Designing a nanobody against a Rhodococcus ANTAR domain-containing protein

A methionine, flexible and hydrophobic, sat near the end of a helix in the target site on this Rhodococcus ANTAR domain-containing protein. The same helix presented a phenylalanine, a leucine and several aspartates, with a short loop just beyond. The binder was a 125-residue nanobody. All structures and binding outcomes described here were computed, not measured.

Target sequence: MTIEAHRDTRATRHLSALDAAIQILITARGSSYSADQAFDELLDSSMRHQVDVGDLAEALADLADGMHPDADDHRRARDVATREWGALLPGDTG

Starting nanobody: QVQLQESGGGLVQAGGSLRLSCAASGHTSGIYAMGWFRQAPGKEREFVGAILRTTGSTSYADSVKDRFTISRDNAKNTVYLEMNNLKPEDTAVYYCAAGDWSSGGIFTVEGYAYWGQGTQVTVSS

Structure prediction before any mutation:
């Protein structure tokens, strides 16, 4: 697999995750919240925590799906997403 | 389809200041962040700082905080790296990078789709 093919696969995953994260934020924050506002929220969170926005978007999508993996990959992004959006999303609580 | 051109590098005495410029041209409408990276001989390219295109928010590596400032001129599609109180350890080739939303990164080399050619900064003691 070439470097360019690896980049294309990663870019496709990030595009899908970014679209999902934007939709999650729009849904959670209500009808007046735009896609541009959601993207800016993701970017601001990325800058405040120094976590790449693609990784953060994937973590938010996982959080919204109720996924809580113990794996170490992207652990910081998952911790940030939980802190930033854990209370916003419908929880797993009984 | 974005091209980046750095300028402003050179030789400077320790304690001195230098200002780098990065001019972007081409299809820049999709760019959400501009970043500065540097690479010293024998080392990997490392993050220096970044600025968001829309909000102007900045973030910096710990090693350069309080000494380096990133600013932008959106009318000229140009970002600047103002480097103050330079140290010999800052000697490196400095690269400008641009991230479109398909790349998804701000802080890593892998997160940036477009790169300039680099400009040499040498800080003598």
């Amino acid at each position: 697999m070439t470097i360019e093919a690896h980049r294309d696969t990663r870019a496709t995953r990030h595009l899908s995750a970014l679209d999902a994260a934007i939709q999650i934020l729009i849904t959670a924050r209500g009808s007046s919240y735009s896609a541009d506002q959601a993207f800016d929220e993701l970017l601001d969170s990325s800058m405040r925590h120094q976590v790449d926005v693609g990784d953060l978007a994937e973590a938010l999508a996982d959080l919204a799906d109720g996924m809580h993996p113990d794996a170490d990959d992207h652990r910081r992004a998952r911790d940030v997403a939980t802190r930033e959006w854990g209370a916003l999303l419908p929880g797993d609580t009984g | 389809q974005v091209q980046l051109q750095e300028s402003g590098g050179g030789l400077v005495q320790a304690g001195g200041s230098l200002r780098l410029s990065c001019a972007a041209s081409g299809h820049t409408s999709g760019i959400y962040a501009m970043g500065w990276f540097r690479q010293a001989p024998g080392k990997e390219r490392e993050f220096v700082g970044a600025i968001l295109r829309t909000t102007g928010s900045t973030s910096y590596a710990d090693s350069v905080k309080d000494r380096f400032t990133i600013s932008r001129d959106n009318a000229k599609n140009t970002v600047y790296l103002e480097m103050n109180n330079l140290k010999p350890e800052d000697t490196a080739v400095y690269y400008c990078a641009a991230g479109d939303w398909s790349s998804g990164g701000i802080f890593t080399v892998e997160g940036y789709a477009y790169w300039g050619q680099g400009t040499q900064v040498t800080v003598s003691s």

Numbering runs sequentially along each chain rather than following an antibody scheme. At the start, the binder's CDR2 lay against target Leu43 and Met47, CDR1 met Phe39, and CDR3 reached from Phe39 to the loop spanning Gln50 to Asp52. Each variant was made from the best design so far, the current lead, and compared with it. All edited residues belong to the binder.

Variant 1. The edits were Ala50 to Pro and Ser59 to Arg, both in CDR2. Ala50 had grazed target Met47, while Ser59 had rested on Met47 and hydrogen-bonded to Gln50. The variant ranked worse and was dropped. It gave no reliable pose; proline may have distorted the backbone, or arginine may have crowded the site.

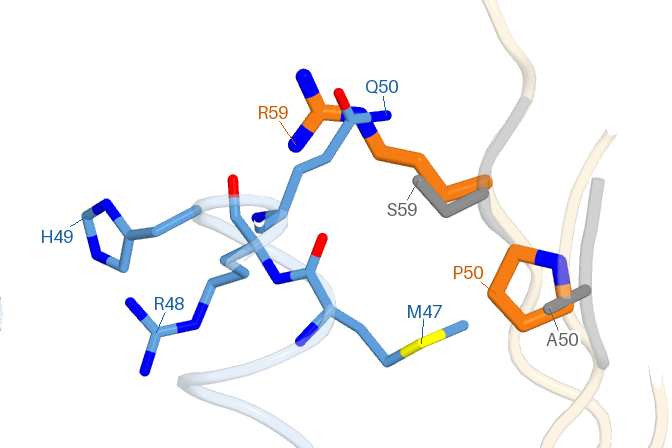
Ser59 to Arg and Ala50 to Pro, overlaid on the earlier pose near target Met47 and Gln50, with old side chains gray, new ones orange and target residues blue. Dashes in these pictures mark polar contacts in a single prediction; the description keeps to bonds found in a majority of the models.

Variant 2. Gly111 in CDR3, which had only brushed target Arg10, became Glu. The predicted effect was negative, and the lead stood. No dependable pose emerged, despite the possibility of a charge pair with Arg10. The loop may have needed glycine's flexibility.

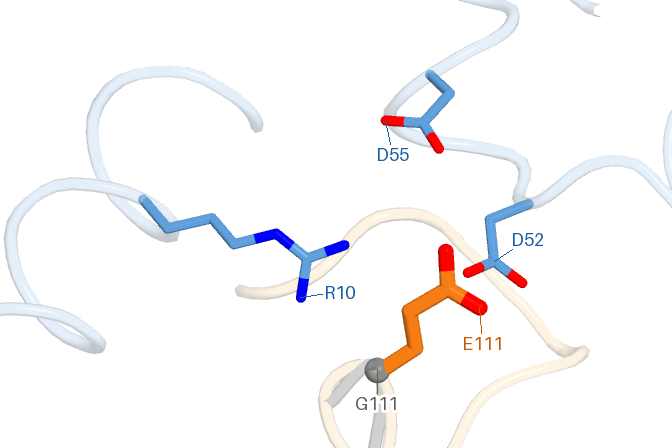
Gly111 to Glu, overlaid on the earlier pose near target Arg10, Asp52 and Asp55.

Variant 3. Gly104 in CDR3 had formed backbone hydrogen bonds with target Val53 and Gly54. Changing it to Tyr was predicted to be neutral and was not adopted. The ring lay against His14 and Leu15, but the backbone now bonded only to Gly54, so gain and loss may have cancelled.

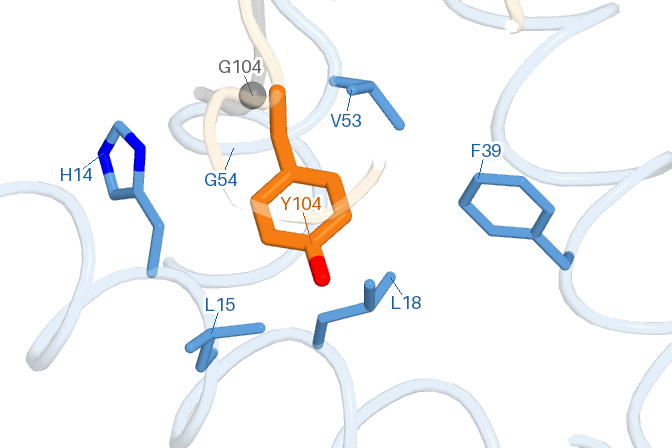
Gly104 to Tyr, with target His14, Leu15, Val53 and Gly54.

Variant 4. The edit Tyr32 to Phe removed the hydroxyl from a CDR1 ring that had touched target Phe39, Leu43 and Val53. The ranking hardly moved, and Tyr stayed. Phe made only glancing contact with Leu43 and Val53, suggesting that close ring packing here contributed little.

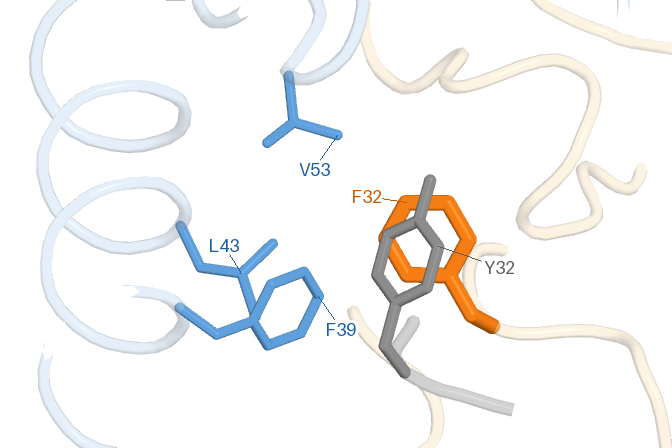
Tyr32 to Phe, with target Phe39, Leu43 and Val53.

Variant 5. Tyr112 in CDR3, which had no persistent contact with the target, became Lys. This was predicted to impair binding and was discarded. The complex could not be placed with confidence. Target contacts did not explain the result, though the ring may have supported the loop's own shape.

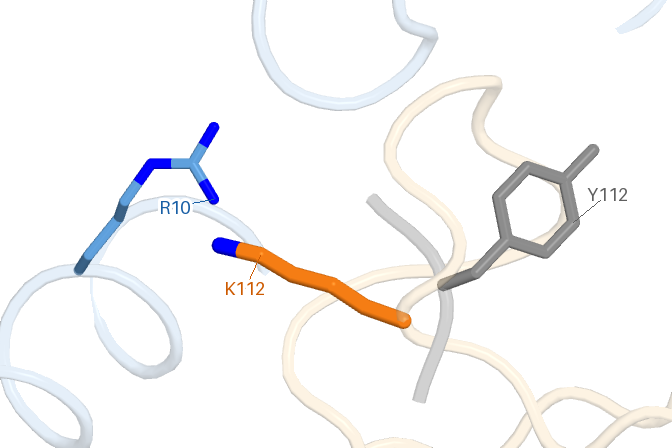
Tyr112 to Lys, with target Arg10.

Variant 6. Leu52 to Thr in CDR2 came with Trp101 to Arg in CDR3. The leucine had lain on target Leu43 and Met47, the tryptophan on Leu18 and Phe39. The variant ranked better and became the current lead. Thr52 kept the leucine's partners, and Arg101 retained Phe39. Elsewhere, binder Thr54 met Asp40, Thr55 hydrogen-bonded to Asp44, and Ser57 reached Met47. A smaller residue at 52 may have let CDR2 settle closer, and arginine may have suited the acidic helix, but their effects were not separated.

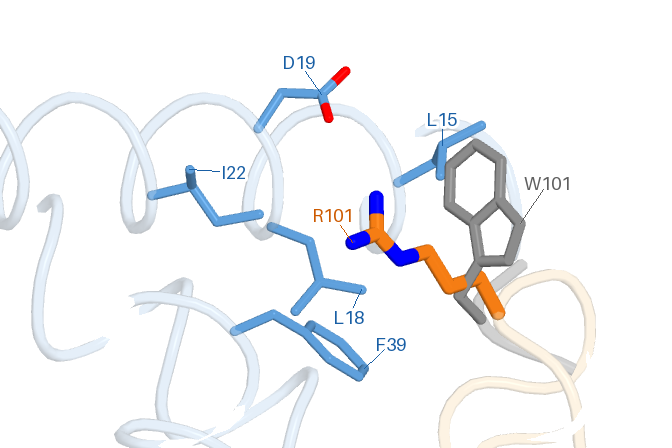
Trp101 to Arg, with target Leu18, Asp19 and Phe39.

Variant 7. Arg101, which had rested against target Phe39, was shortened to Ala. The predicted effect was strongly negative, so Arg remained. No credible pose was found. Alanine presumably lacked both the reach to cover Phe39 and the charge to complement nearby aspartates.

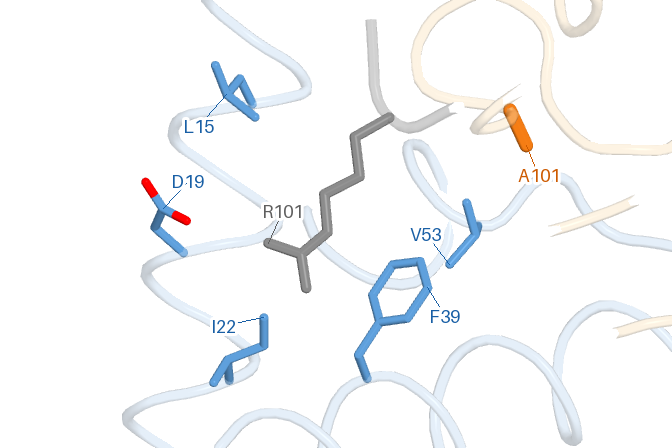
Arg101 to Ala, overlaid on the earlier pose near target Asp19 and Phe39.

Variant 8. Ser59 became Lys, and Phe107 in CDR3 became Asn. The serine had contacted target Met47 and Gln50. The phenylalanine had lain among Ser46, Met47, Gln50, Val51 and Asp52, its backbone bonding to Asp52. The variant was expected to be a much weaker binder and was rejected. Its pose was uncertain; either lost ring packing or a long cation at 59 could have been responsible.

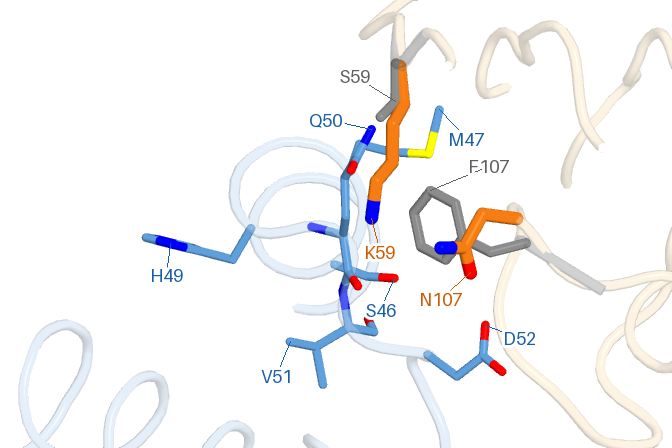
Phe107 to Asn and Ser59 to Lys, overlaid on the earlier pose near target Met47, Gln50 and Asp52.

Variant 9. Ile106 in CDR3 had touched target Leu43 and Met47, with a backbone hydrogen bond to Asp52. Its replacement by Phe was predicted to improve binding, giving a new lead. The ring spanned Phe39, Leu43, Met47 and Val53, probably filling this hydrophobic patch more completely, although the Asp52 bond was gone. Binder Ala50 also closed onto Met47 as Ser57 left it.

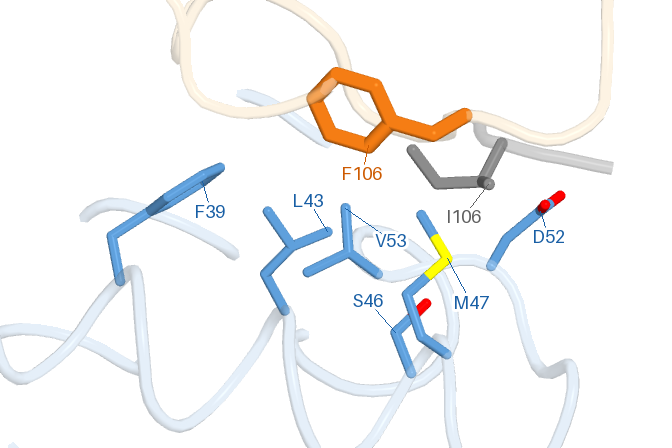
Ile106 to Phe, with target Phe39, Leu43, Met47 and Val53.

Variant 10. Phe107, then seated against target Met47, Gln50, Val51 and Asp52, was changed to Gln. The variant ranked far worse and was set aside. No trustworthy pose resulted. This lone edit suggested that a flexible amide could not replace the flat, nonpolar ring between helix and loop.

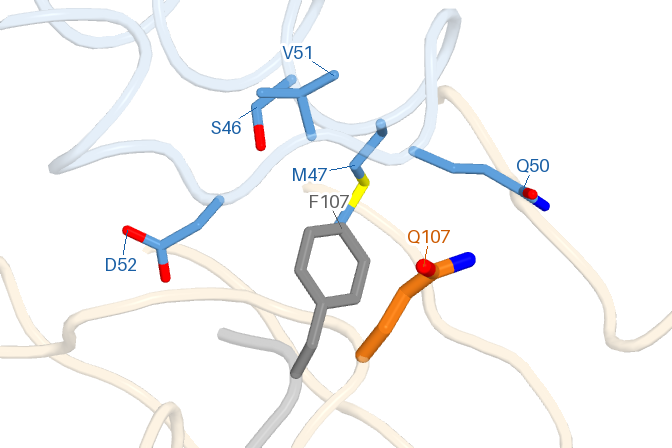
Phe107 to Gln, with target Met47, Gln50, Val51 and Asp52.

Variant 11. The edits were Thr54 to Val in CDR2 and Phe106 to Ile. Thr54 had touched and hydrogen-bonded to target Asp40, and Phe106 had covered the hydrophobic patch. The pair was predicted to be strongly deleterious, and the lead held. Val54 still touched Asp40 without the bond, while Ile106 reached only Leu43 and Met47. Binder Ala50 lost Met47, and Thr55 lost Asp44. Given variant 9, the missing ring was the likelier cause.

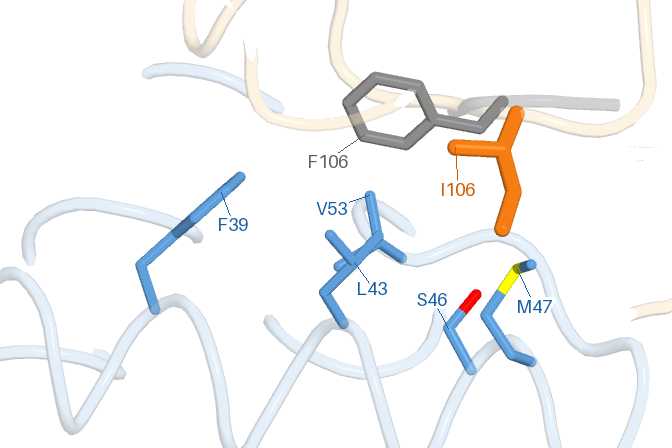
Phe106 to Ile, with target Phe39, Leu43, Met47 and Val53.

Variant 12. Arg101, still lying on target Phe39, became Val. A much weaker binder was expected, and the edit was not kept. Valine touched Leu15 and Phe39, and CDR2 picked up some contacts. However, binder Tyr32 lost its hydrogen bond to Asp36, Gly104 lost its bond to Gly54, and Phe106 left Phe39. Hydrophobic contact at 101 was apparently no substitute for arginine's length and charge.

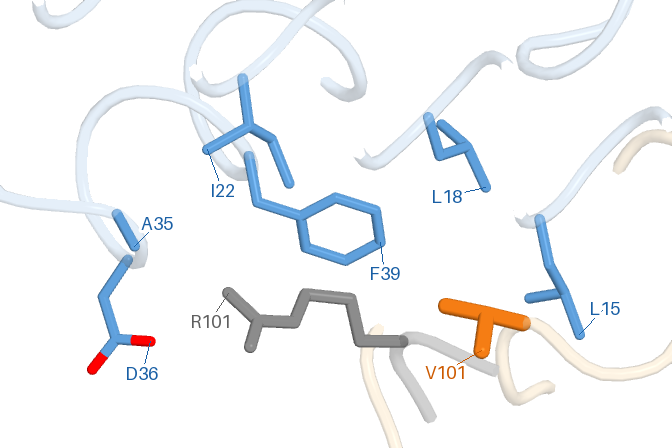
Arg101 to Val, with target Leu15, Asp36 and Phe39.

Variant 13. Thr58 in CDR2, only marginally in contact with target Met47, became Trp. The edit was predicted to be beneficial and entered the lead. Tryptophan also scarcely met Met47, so its own contacts did not explain the gain. Binder Ser57 now lay against Asp44 and Met47 while Thr55 released Asp44, hinting at a repositioned CDR2.

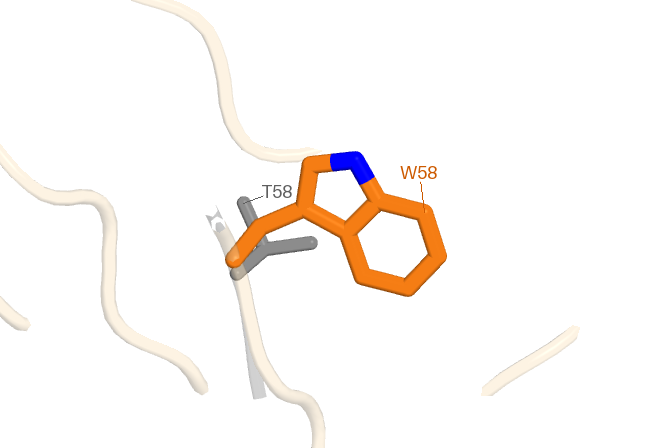
Thr58 to Trp, with no target residue close enough to be drawn.

Variant 14. Ser57 to Arg was paired with Arg101 to Trp. Ser57 had hydrogen-bonded to target Asp44 and touched Met47; Arg101 had lain on Phe39 and by now formed a salt bridge with Asp36. The variant ranked far worse, and neither edit was retained. The pose was unresolved. Tryptophan could not have kept the salt bridge, and arginine may have been too large at 57.

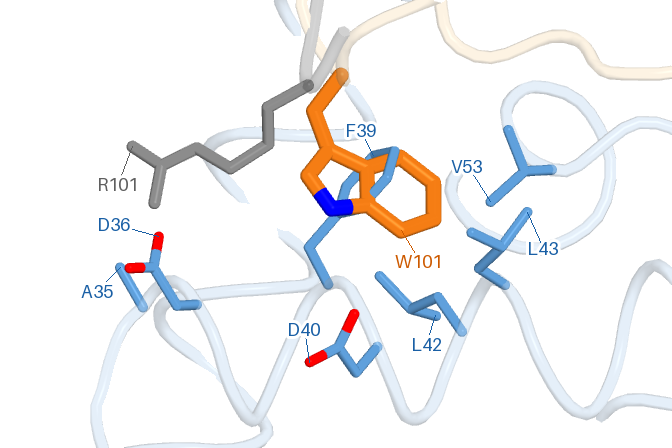
Arg101 to Trp, overlaid on the earlier pose near target Asp36, Phe39 and Asp40.

Variant 15. Tyr32 became Ala and Thr54 became Val. The tyrosine had hydrogen-bonded to target Asp36 and touched Phe39 and Asp40, while the threonine had bonded to Asp40. The predicted effect was positive, and this became the current lead. Ala32 still met Phe39, and Val54 met Asp40. Binder Thr55 regained Asp44, and Arg101 pressed against Asp36, perhaps using room the tyrosine had vacated. Neither edit could be credited alone, but Val54 was evidently tolerated with Phe106 present.

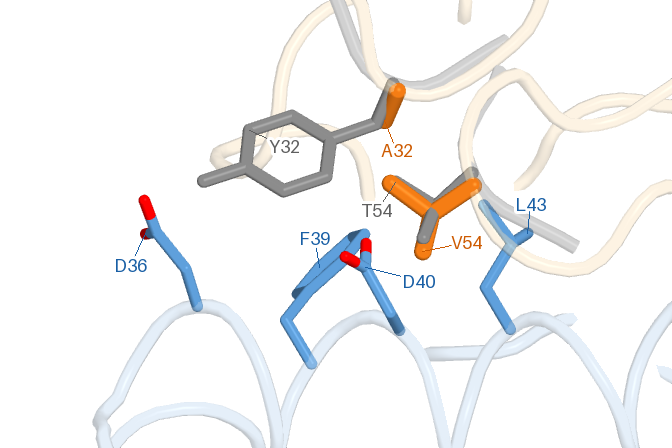
Tyr32 to Ala and Thr54 to Val, with target Asp36, Phe39 and Asp40.

Variant 16. Gly104 and Phe107 both became Arg. The glycine had bonded to the backbone of target Val53 and Gly54, and the ring had lain between Met47 and the loop. Binding was predicted to be severely impaired, so the lead was unchanged. No convincing pose was obtained. Since position 104 had accepted Tyr, losing Phe107 seemed the likelier cause, though a charge at 104 could have contributed.

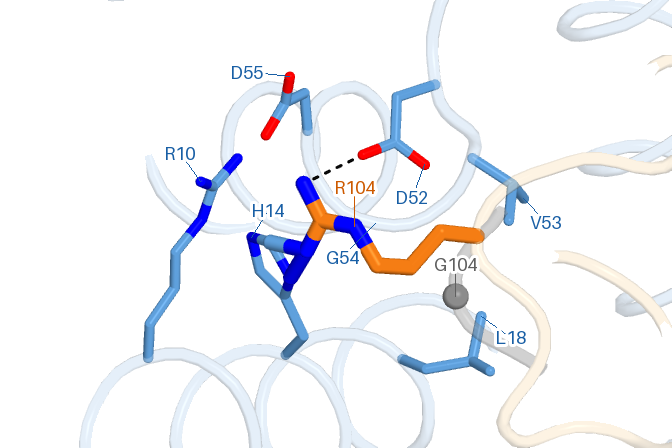
Gly104 to Arg, with target His14, Asp52, Val53 and Gly54.

Variant 17. Thr52 to Leu accompanied Phe106 to Ser. Both old residues had touched target Leu43 and Met47, and Phe106 had also reached Phe39 and Val53. The predicted effect was strongly negative, and both edits were dropped. Ser106 hydrogen-bonded to Ser46 and the Val53 backbone, and Leu52 added contact with Asp44. Binder Ser57 lost its packing on Asp44 and Met47, and Arg101 its packing on Asp36. The new hydrogen bonds probably could not repay uncovering the hydrophobic patch, although Leu52 may have shared responsibility.

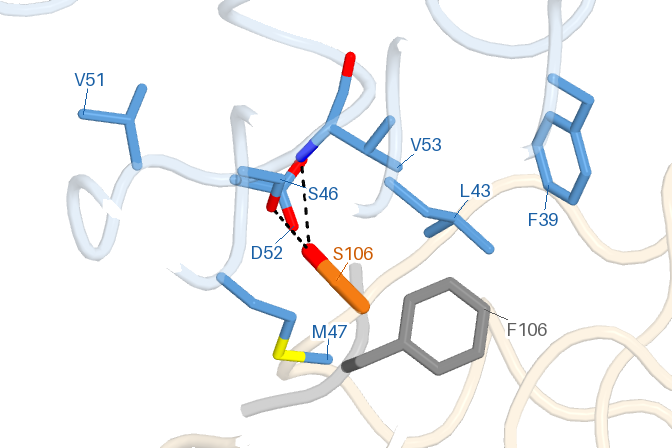
Phe106 to Ser, with target Phe39, Leu43, Ser46, Met47 and Val53.

Variant 18. Gly104 became Ser and Phe107 became Tyr, altering the backbone partner of target Val53 and Gly54 and the ring beside Met47. The variant ranked far worse and was not pursued. Ser104 touched His14 and bonded only to Gly54. Tyr107 hydrogen-bonded to the Ser46 backbone and touched Gln50 but lost Met47, Val51 and Asp52; binder Ser57 also left Met47. The added hydroxyl may have displaced the ring, though it was not tested alone.

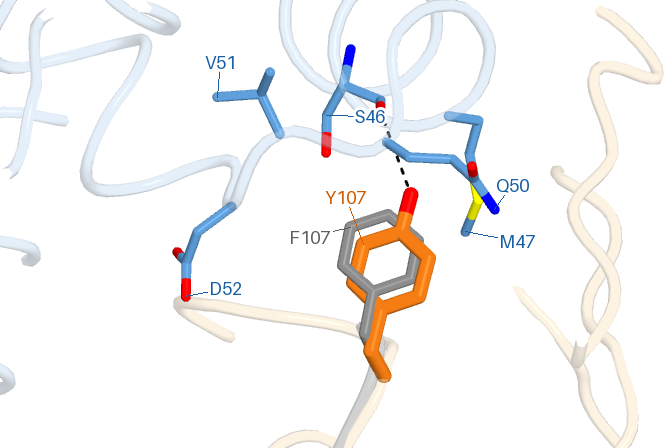
Phe107 to Tyr, with target Ser46, Met47, Gln50, Val51 and Asp52.

Variant 19. The edits were Trp58 to Met and, in CDR3, Ser102 to Trp. Trp58 had skimmed target Met47, and Ser102 had skimmed Leu15 and Leu18. They were predicted to be strongly deleterious, and the lead remained. Met58 stayed peripheral, Trp102 lay on Leu15, and the backbone of binder Gly105 bonded to Asp52. Binder Ala50 lost Met47 and Thr55 lost Asp44, suggesting that either edit, or both, had unsettled CDR2.

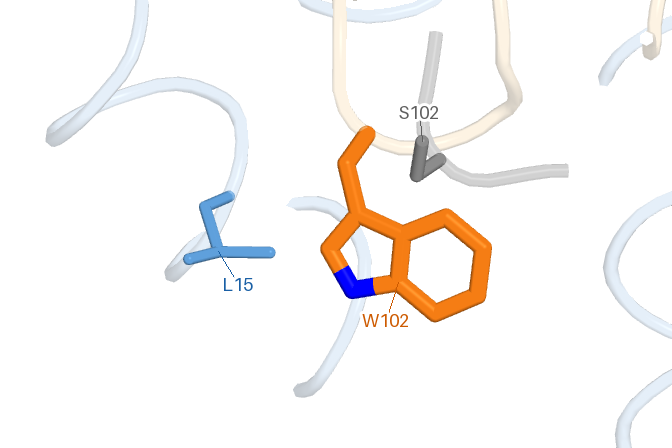
Ser102 to Trp, with target Leu15.

The best design overall was variant 15, which ranked far better than the start and had a confidently predicted interface. It carried Tyr32 to Ala, Leu52 to Thr, Thr54 to Val, Thr58 to Trp, Trp101 to Arg and Ile106 to Phe.

Final nanobody: QVQLQESGGGLVQAGGSLRLSCAASGHTSGIAAMGWFRQAPGKEREFVGAITRVTGSWSYADSVKDRFTISRDNAKNTVYLEMNNLKPEDTAVYYCAAGDRSSGGFFTVEGYAYWGQGTQVTVSS

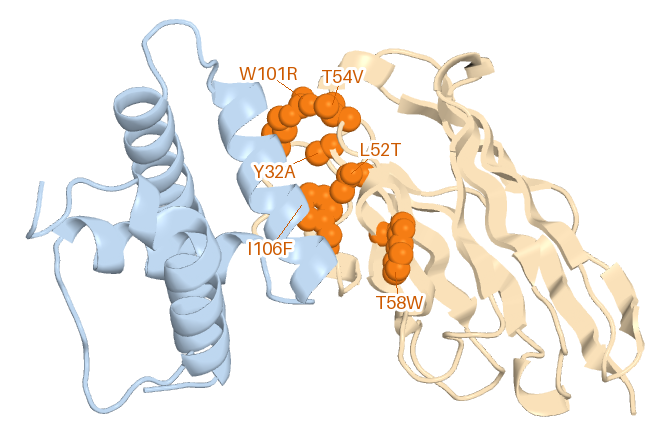
The final complex, with the target pale blue, the binder pale orange and side chains that differ from the start as orange spheres.

The predictions favored a binder built around two phenylalanines, Phe106 covering target Phe39, Leu43, Met47 and Val53, and Phe107 lying between Met47 and the adjoining loop. Beside them, they favored arginine at binder position 101, which in the final model rested on Phe39 and formed salt bridges with Asp36 and Asp40.

Compact side chains suited the face of CDR2. Binder Ala50 and Thr52 lay on target Met47, Val54 met Asp40, Thr55 and Ser57 hydrogen-bonded to Asp44, and Ser59 bonded to Gln50. The backbones of binder Tyr60 and Gly104 added bonds to the target's Gln50 and its Val53 and Gly54, respectively. Position 32 needed no ring, and tryptophan was favored at 58, apparently for an indirect reason.

The predictions argued against smaller or more polar residues at binder positions 106 and 107, uncharged residues at 101, Glu at 111 and Lys at 112. Long cations at 57 or 59 also appeared unfavorable, although they were only tried alongside other edits.